Antibody substitutions against an Alistipes S24 family peptidase

The target is an S24 family peptidase from Alistipes, possibly a single domain of it: METTLIPKCDGGLRIVGDSMYPLLKSGDIVFYKQVHDIMHSIIWGEMYLISFYIDGDEYVSGKYLQKSDIPDHIVLVSYNEHHKPMEIHINRIRALAFIKASLRLNSLK

The starting antibody Fv, with heavy chain (HC) and light chain (LC) each numbered sequentially: VH: EVQLVESGGGLVQPGGSLRLSCAASGFNLKDSLMHWVRQAPGKGLEWVAYIYPKRDYTYYADSVKGRFTISADTSKNTAYLQMNSLRAEDTAVYYCARRDVGDDDEPYPIDYLDYWGQGTLVTVSS VL: DIQMTQSPSSLSASVGDRVTITCRASQSIMRMLAWYQQKPGKAPKLLIYSASYLQSGVPSRFSGSRSGTDFTLTISSLQPEDFATYYCQQNSGNLRTFGQGTKVEIK

Here is the predicted structure of the unmutated complex.
Amino acid sequence: METTLIPKCDGGLRIVGDSMYPLLKSGDIVFYKQVHDIMHSIIWGEMYLISFYIDGDEYVSGKYLQKSDIPDHIVLVSYNEHHKPMEIHINRIRALAFIKASLRLNSLK
Amino acid sequence: EVQLVESGGGLVQPGGSLRLSCAASGFNLKDSLMHWVRQAPGKGLEWVAYIYPKRDYTYYADSVKGRFTISADTSKNTAYLQMNSLRAEDTAVYYCARRDVGDDDEPYPIDYLDYWGQGTLVTVSS
Amino acid sequence: DIQMTQSPSSLSASVGDRVTITCRASQSIMRMLAWYQQKPGKAPKLLIYSASYLQSGVPSRFSGSRSGTDFTLTISSLQPEDFATYYCQQNSGNLRTFGQGTKVEIK
């Protein structure tokens, strides 16, 4: 597979869960570029990988990011419409990465 | 039970001032975005301003910026709209409404303006 | 600024009719849209939030849907208490923009 169309990125990982279903399915590989300045480098409305903690457990999810009415908050929007839009304080974000590309490997291949 | 009660409306001359109050009960005003929305007679809804009392953060519509000041007294569980330099086009019923805000410790769903007061009429005429 | 174009501006319908009202956003707002009902002399009442979620206490004949930047409120079987003015409101970004309203009247 020619990879000249895949932009430079910082890594890849396998999606788990259904937050971006059916656009991204569990098992898809996403290629990402890390965001180091969370409040100043977000392109609003674009798709990101976001890592945050709930009760000490780390969660990684694909989300569209939107502006919030509340200072220091971000709105997380799933492609899957069965997930409500959610709001999160930036201090809860462990890591943020812009999704540059995705790859799906079919099991029958 | 969540309730919002507006007061302070009345008749005022152009250039005058008026302060509206929105007394909240059944929830902690500090944990909400409090909005003012107005409706001129026979017209649609127009958003005016909101305050996030927890951070004392405010935002205003361009039509009122510089003339109106939104504030809150969390000890009285009351929001205020100070209206100065009033104009005839400010004549409207003024509603307060809330948007609930979740805990900063985890993601929470976004609510919309889920509770409204009954409104208070402001009439600006000579 | 995001503009919300609501249509129709008014409609006439009979009890039992299926009624649809649309709002179009001038740019993507994802699902950040609410629908409100207002009866004369009363405050608006939240019906639908996040485009398709029914507020507690709202009858199931109300539903909301989204296709891109087009949003639809549907009343599956109009009741006498449903004659009112309906507003959409976008909640994306700092400004809260309402549509101009749709008055639903008895035929």

All structures and effects described here are computed predictions, assessed at the binding interface rather than measured.

1. HC Asp104Ala makes predicted affinity fall sharply relative to the starting design, which remains the running best. In CDR-H3, Asp104 hydrogen bonds to target His73 and rests against target His89. Alanine has no side-chain oxygen to accept that bond, which may explain the loss. The mutant cannot be placed reliably on the target, so its own contacts are unknown.

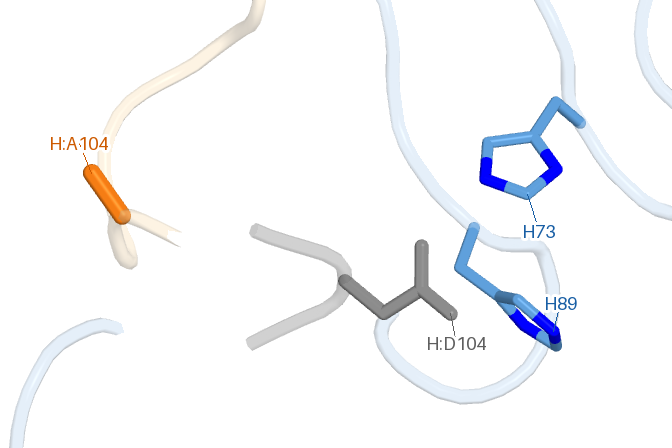
HC Asp104Ala is overlaid on the earlier design's pose near target His73 and His89, with the old side chain gray, the new one orange and target residues blue. Only one of the repeated predictions is pictured each time, with dashes for its possible hydrogen bonds; only those that persist from model to model count as bonds in the text.

2. HC Leu33Ile + HC Arg99Leu + LC Ser50Trp is predicted to destabilize the complex severely and is discarded. Originally, HC Leu33 touches target Ile70, HC Arg99 forms salt bridges with target Asp69 and Glu87, and LC Ser50 sits against target Pro85. Leucine cannot pair with those acids, and tryptophan may be too large for the serine's space. Without a dependable model of the complex, neither explanation can be singled out.

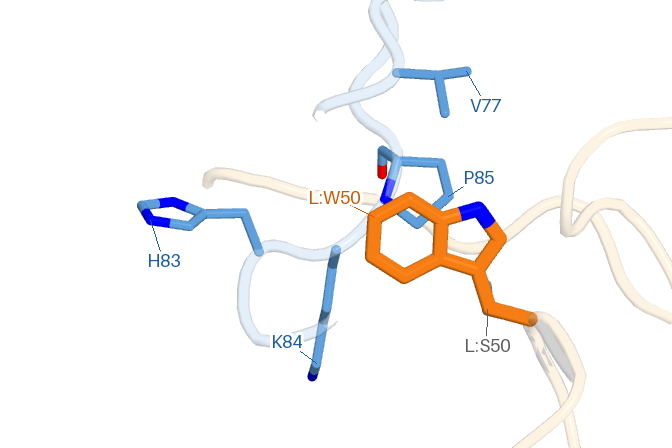
LC Ser50Trp is overlaid on the earlier design's pose beside target Val77, His83, Lys84 and Pro85.

3. HC Ile110Val + LC Met30Leu + LC Arg96Ser has a strongly negative predicted effect, so the starting design stays. There, HC Ile110 packs against target Val75 and Glu87, LC Met30 lies across target Gly45, Tyr64, Gln66 and Val77, and LC Arg96 pairs with target Asp69. The mutant shortens two hydrophobic side chains and removes a charge. Its binding orientation is uncertain, leaving the cause open.

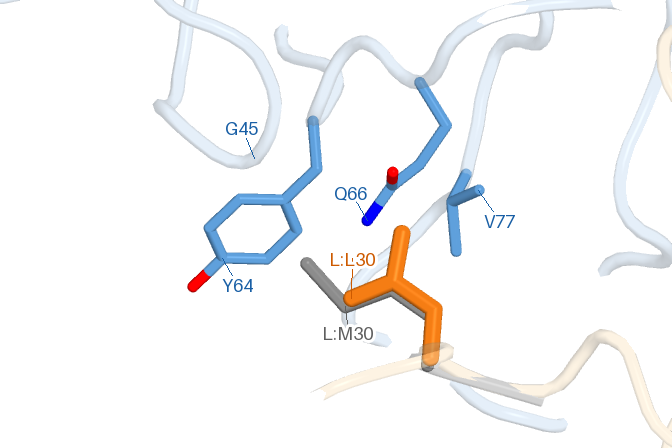
LC Met30Leu is overlaid on the earlier design's pose near target Gly45, Tyr64, Gln66 and Val77.

4. With HC Ile110Val alone, predicted affinity rises, and this mutant becomes the running best. Valine keeps the isoleucine's contacts, including a backbone hydrogen bond with target Pro85, and adds packing against Pro85 and target Met86. Being one carbon smaller but still beta-branched, it may let CDR-H3 settle more closely along the target. Elsewhere, HC Tyr52 gains contact with target Pro71, while HC Tyr108 loses its side-chain hydrogen bond to target Glu87.

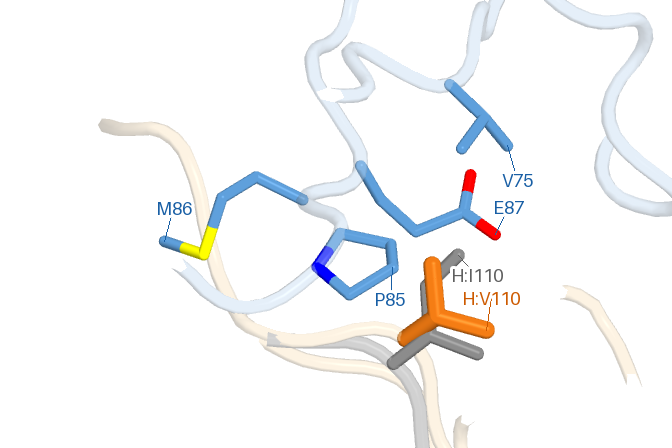
HC Ile110Val is shown with target Val75, Pro85, Met86 and Glu87.

5. HC Asp111Arg + LC Met30Leu + LC Asn94Tyr is predicted to stabilize the complex, and all three substitutions join the running best. LC Asn94 only grazes target Ser68 and Asp69, whereas the broad tyrosine ring lies against both. HC Asp111 has no lasting contact, and the arginine just brushes target Glu87, although a positive charge plausibly suits that acidic neighbor. LC Leu30 retains target Gln66 and Val77 but gives up Tyr64. HC Pro109 also gains target Lys84, and HC Tyr108 lets go of target His73. The gain belongs to the set as a whole.

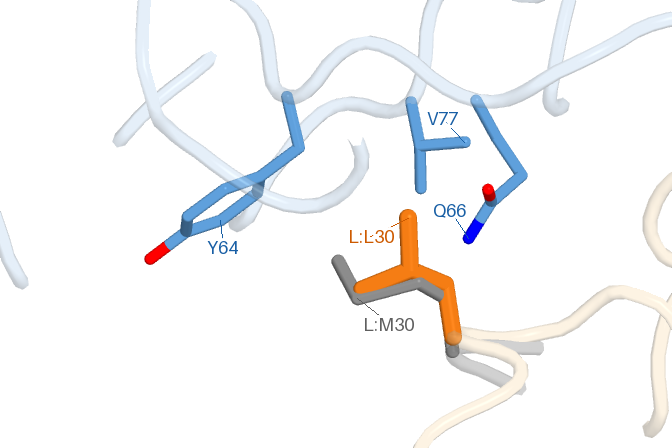
LC Met30Leu is shown with target Tyr64, Gln66 and Val77.

6. HC Tyr52Leu + HC Arg55Phe + HC Glu106Arg is inferior by the score and is not kept. In CDR-H2, Tyr52 covers target Ile70 and Pro71, which leucine hardly reaches. HC Arg55 contacts Pro71 and forms a salt bridge with target Asp72, while phenylalanine finds no steady partner. HC Arg106 does make a new salt bridge with target Asp55, but this apparently cannot offset the weakened hold on the target loop.

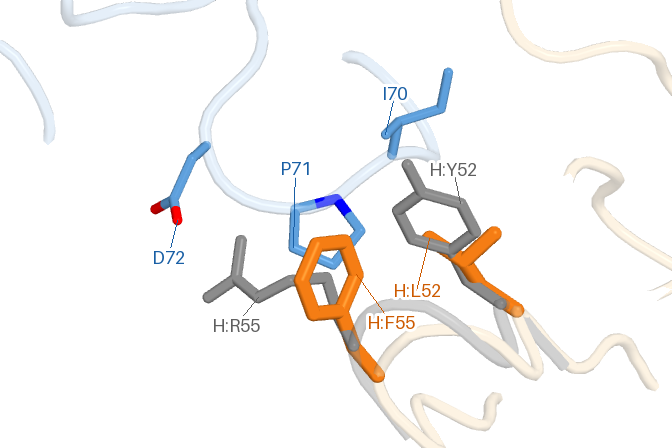
HC Tyr52Leu and HC Arg55Phe are shown with target Ile70, Pro71 and Asp72.

7. Predicted affinity falls with HC Arg99Tyr + LC Ser28Gln + LC Leu30Glu, leaving the running best unchanged. HC Tyr99 still touches target Ile70 but cannot reproduce the salt bridges to target Asp69 and Glu87. LC Glu30 loses target Gln66 and places a charge beside hydrophobic target Val77, while LC position 28 has no stable contact either way. The bond from HC Asp104 to target His73 also disappears. Lost charge pairing is a likely contributor, though it is not tested alone.

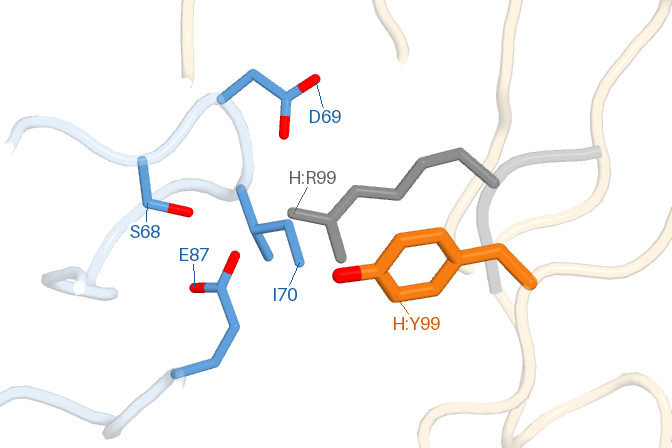
HC Arg99Tyr is shown with target Ser68, Asp69, Ile70 and Glu87.

8. HC Tyr57Phe leaves predicted affinity essentially unchanged, so the running best keeps tyrosine. Either ring packs against target Pro71. Since the residues differ only by a hydroxyl, the ring seems to supply whatever this CDR-H2 position contributes.

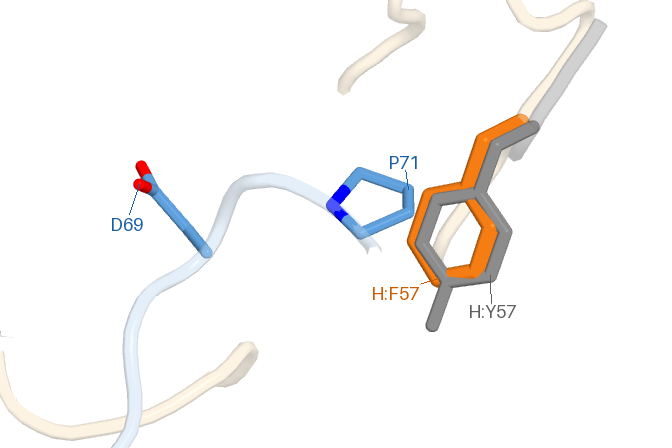
HC Tyr57Phe is shown with target Asp69 and Pro71.

9. For HC Tyr52Lys, the predicted effect is strongly negative, and tyrosine is retained. Lysine still reaches target Ile70 and Pro71, so the contacts alone do not explain the size of the drop. A flexible, charged chain is probably a poor replacement for a flat ring on this nonpolar patch, which also fits leucine's weak contact in mutant 6. Farther away, HC Pro109 loses target Lys84 and LC Leu30 loses target Gln66.

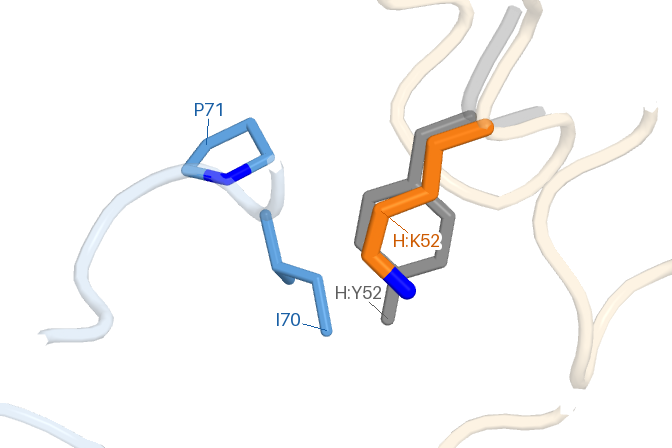
HC Tyr52Lys is shown with target Ile70 and Pro71.

10. HC Pro109Glu + LC Met32Leu + LC Arg96Tyr is about level with the running best by the score and is not adopted. HC Glu109 trades packing against target Lys84 and Met86 for a salt bridge with Lys84. LC Leu32 keeps target Val75 and Pro85 and adds Gln66. LC Tyr96 replaces the salt bridge to target Asp69 with a hydrogen bond. These exchanges may each be minor, or they may cancel.

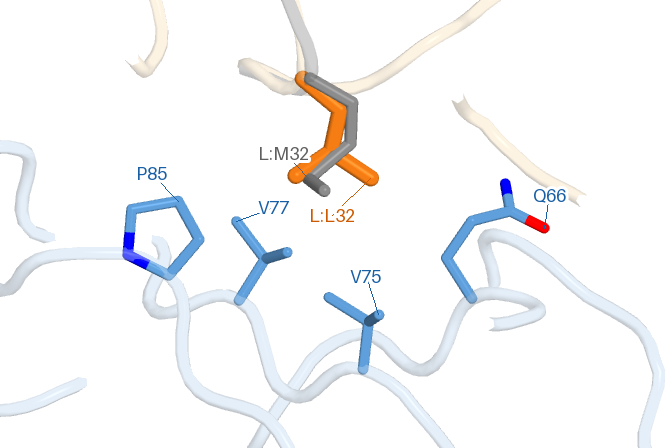
LC Met32Leu is shown with target Gln66, Val75, Val77 and Pro85.

11. LC Arg96Ser has a roughly neutral predicted effect, and arginine stays. Serine loses both the packing and the salt bridge with target Asp69, while LC Tyr49 gains contact with target Lys84. The bridge may be dispensable because HC Arg99 already pairs with the same aspartate. Every substitution of mutant 3 has now been tolerated in another setting, suggesting that its predicted loss depends on the combination or the background.

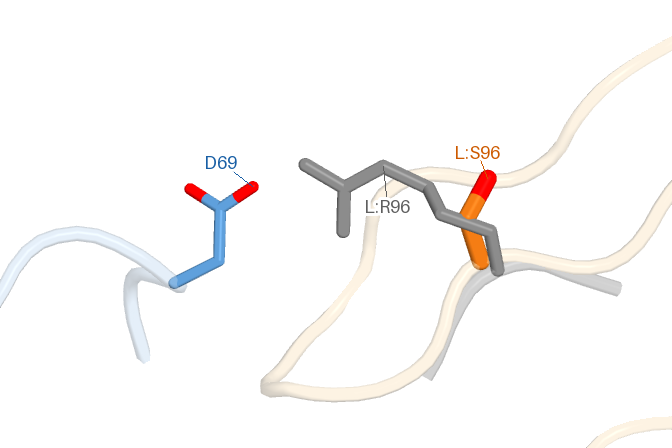
LC Arg96Ser is shown with target Asp69.

12. HC Arg99Lys + HC Glu106Lys raises predicted affinity and becomes the running best. Unlike the tyrosine in mutant 7, HC Lys99 preserves the salt bridges to target Asp69 and Glu87, and its packing shifts from target Ile70 to Asp69. HC Lys106, like the glutamate before it, only skims target Ile54 and Glu87, and now also Arg92. HC Asp105 loses its backbone hydrogen bond to that arginine. Removing a negative charge near Glu87 may help, but the two substitutions cannot be credited separately.

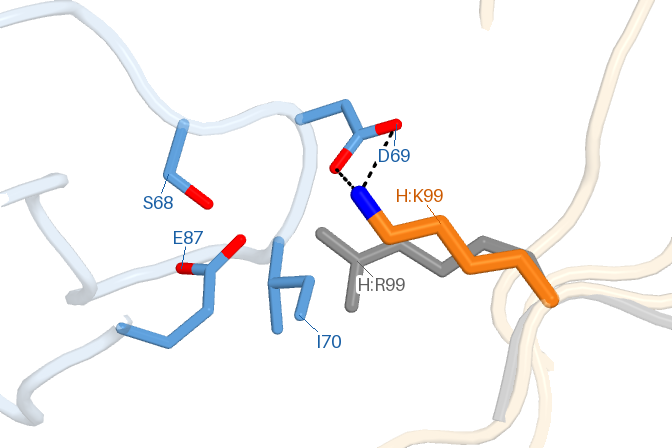
HC Arg99Lys is shown with target Ser68, Asp69, Ile70 and Glu87.

13. HC Asp104Ser + LC Arg31Ile is predicted to destabilize the complex and is set aside. HC Ser104 keeps the hydrogen bond to target His73, which alanine could not form, and still touches target His89. LC Arg31 donates hydrogen bonds to the backbone of target Ser78, Glu81 and His83, and packs against Glu81 and Pro85. Isoleucine keeps only the Pro85 contact. Losing that polar network is the likelier cause, although serine may share the cost.

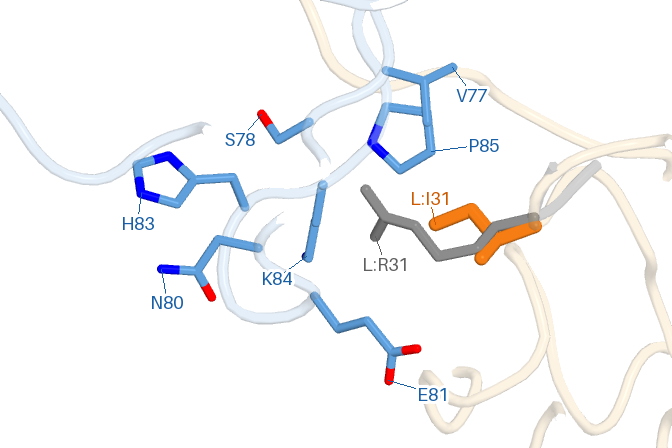
LC Arg31Ile is shown with target Val77, Ser78, Asn80, Glu81, His83, Lys84 and Pro85.

14. Predicted affinity holds about steady with LC Tyr49Thr, so the running best is unchanged. This framework tyrosine hydrogen bonds to and packs against target Lys84, which threonine no longer engages. The interaction appears to add little, perhaps because LC Tyr53 and HC Pro109 also contact that lysine.

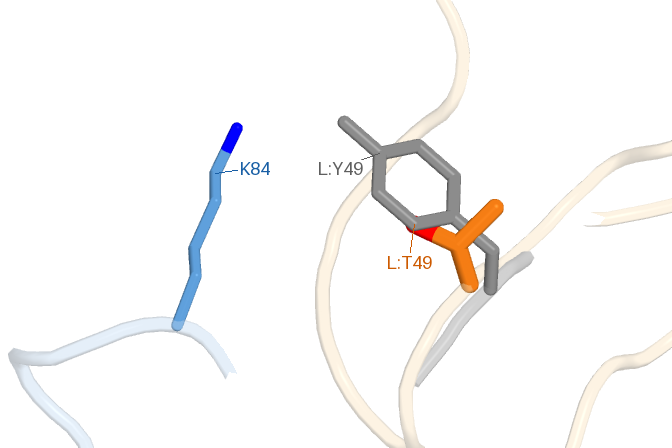
LC Tyr49Thr is shown with target Lys84.

The overall best is mutant 12, which carries HC Arg99Lys + HC Glu106Lys + HC Ile110Val + HC Asp111Arg + LC Met30Leu + LC Asn94Tyr. Its interface is modelled with confidence, and its predicted affinity is far above that of the starting design.

Final sequence: VH: EVQLVESGGGLVQPGGSLRLSCAASGFNLKDSLMHWVRQAPGKGLEWVAYIYPKRDYTYYADSVKGRFTISADTSKNTAYLQMNSLRAEDTAVYYCARKDVGDDDKPYPVRYLDYWGQGTLVTVSS VL: DIQMTQSPSSLSASVGDRVTITCRASQSILRMLAWYQQKPGKAPKLLIYSASYLQSGVPSRFSGSRSGTDFTLTISSLQPEDFATYYCQQNSGYLRTFGQGTKVEIK

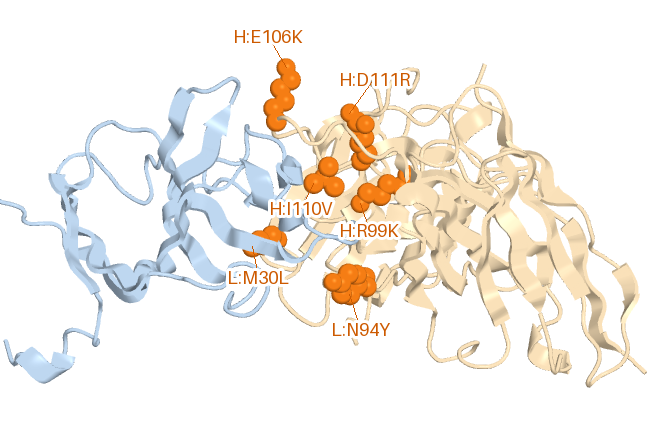
The whole final complex is shown with the target pale blue, the binder pale orange and side chains that differ from the start as orange spheres.

For this target, the predictions favor a CDR-H3 that follows target residues 85 to 87 through backbone hydrogen bonds from HC Tyr108 and Val110. Valine is preferred over isoleucine at HC 110, and HC Pro107 covers target Phe52, Ile54, Met86 and Ile88. They also favor an aromatic ring at HC 52 over target Ile70 and Pro71, and a hydrogen-bonding side chain at HC 104 facing target His73.

Evidence from combined substitutions points to positive charge at HC 99 between target Asp69 and Glu87, at HC 55 beside target Asp72, and at LC 31, where arginine bonds to the backbone of the target's 78 to 83 loop. It also supports a hydrophobic LC 30, tyrosine at LC 94, and basic rather than acidic residues at HC 106 and 111.

The hydroxyl at HC 57 and the long side chains at LC 49 and LC 96 appear individually optional. The predictions argue most clearly against lysine at HC 52 and alanine at HC 104, and more tentatively against uncharged replacements at HC 55, HC 99 and LC 31.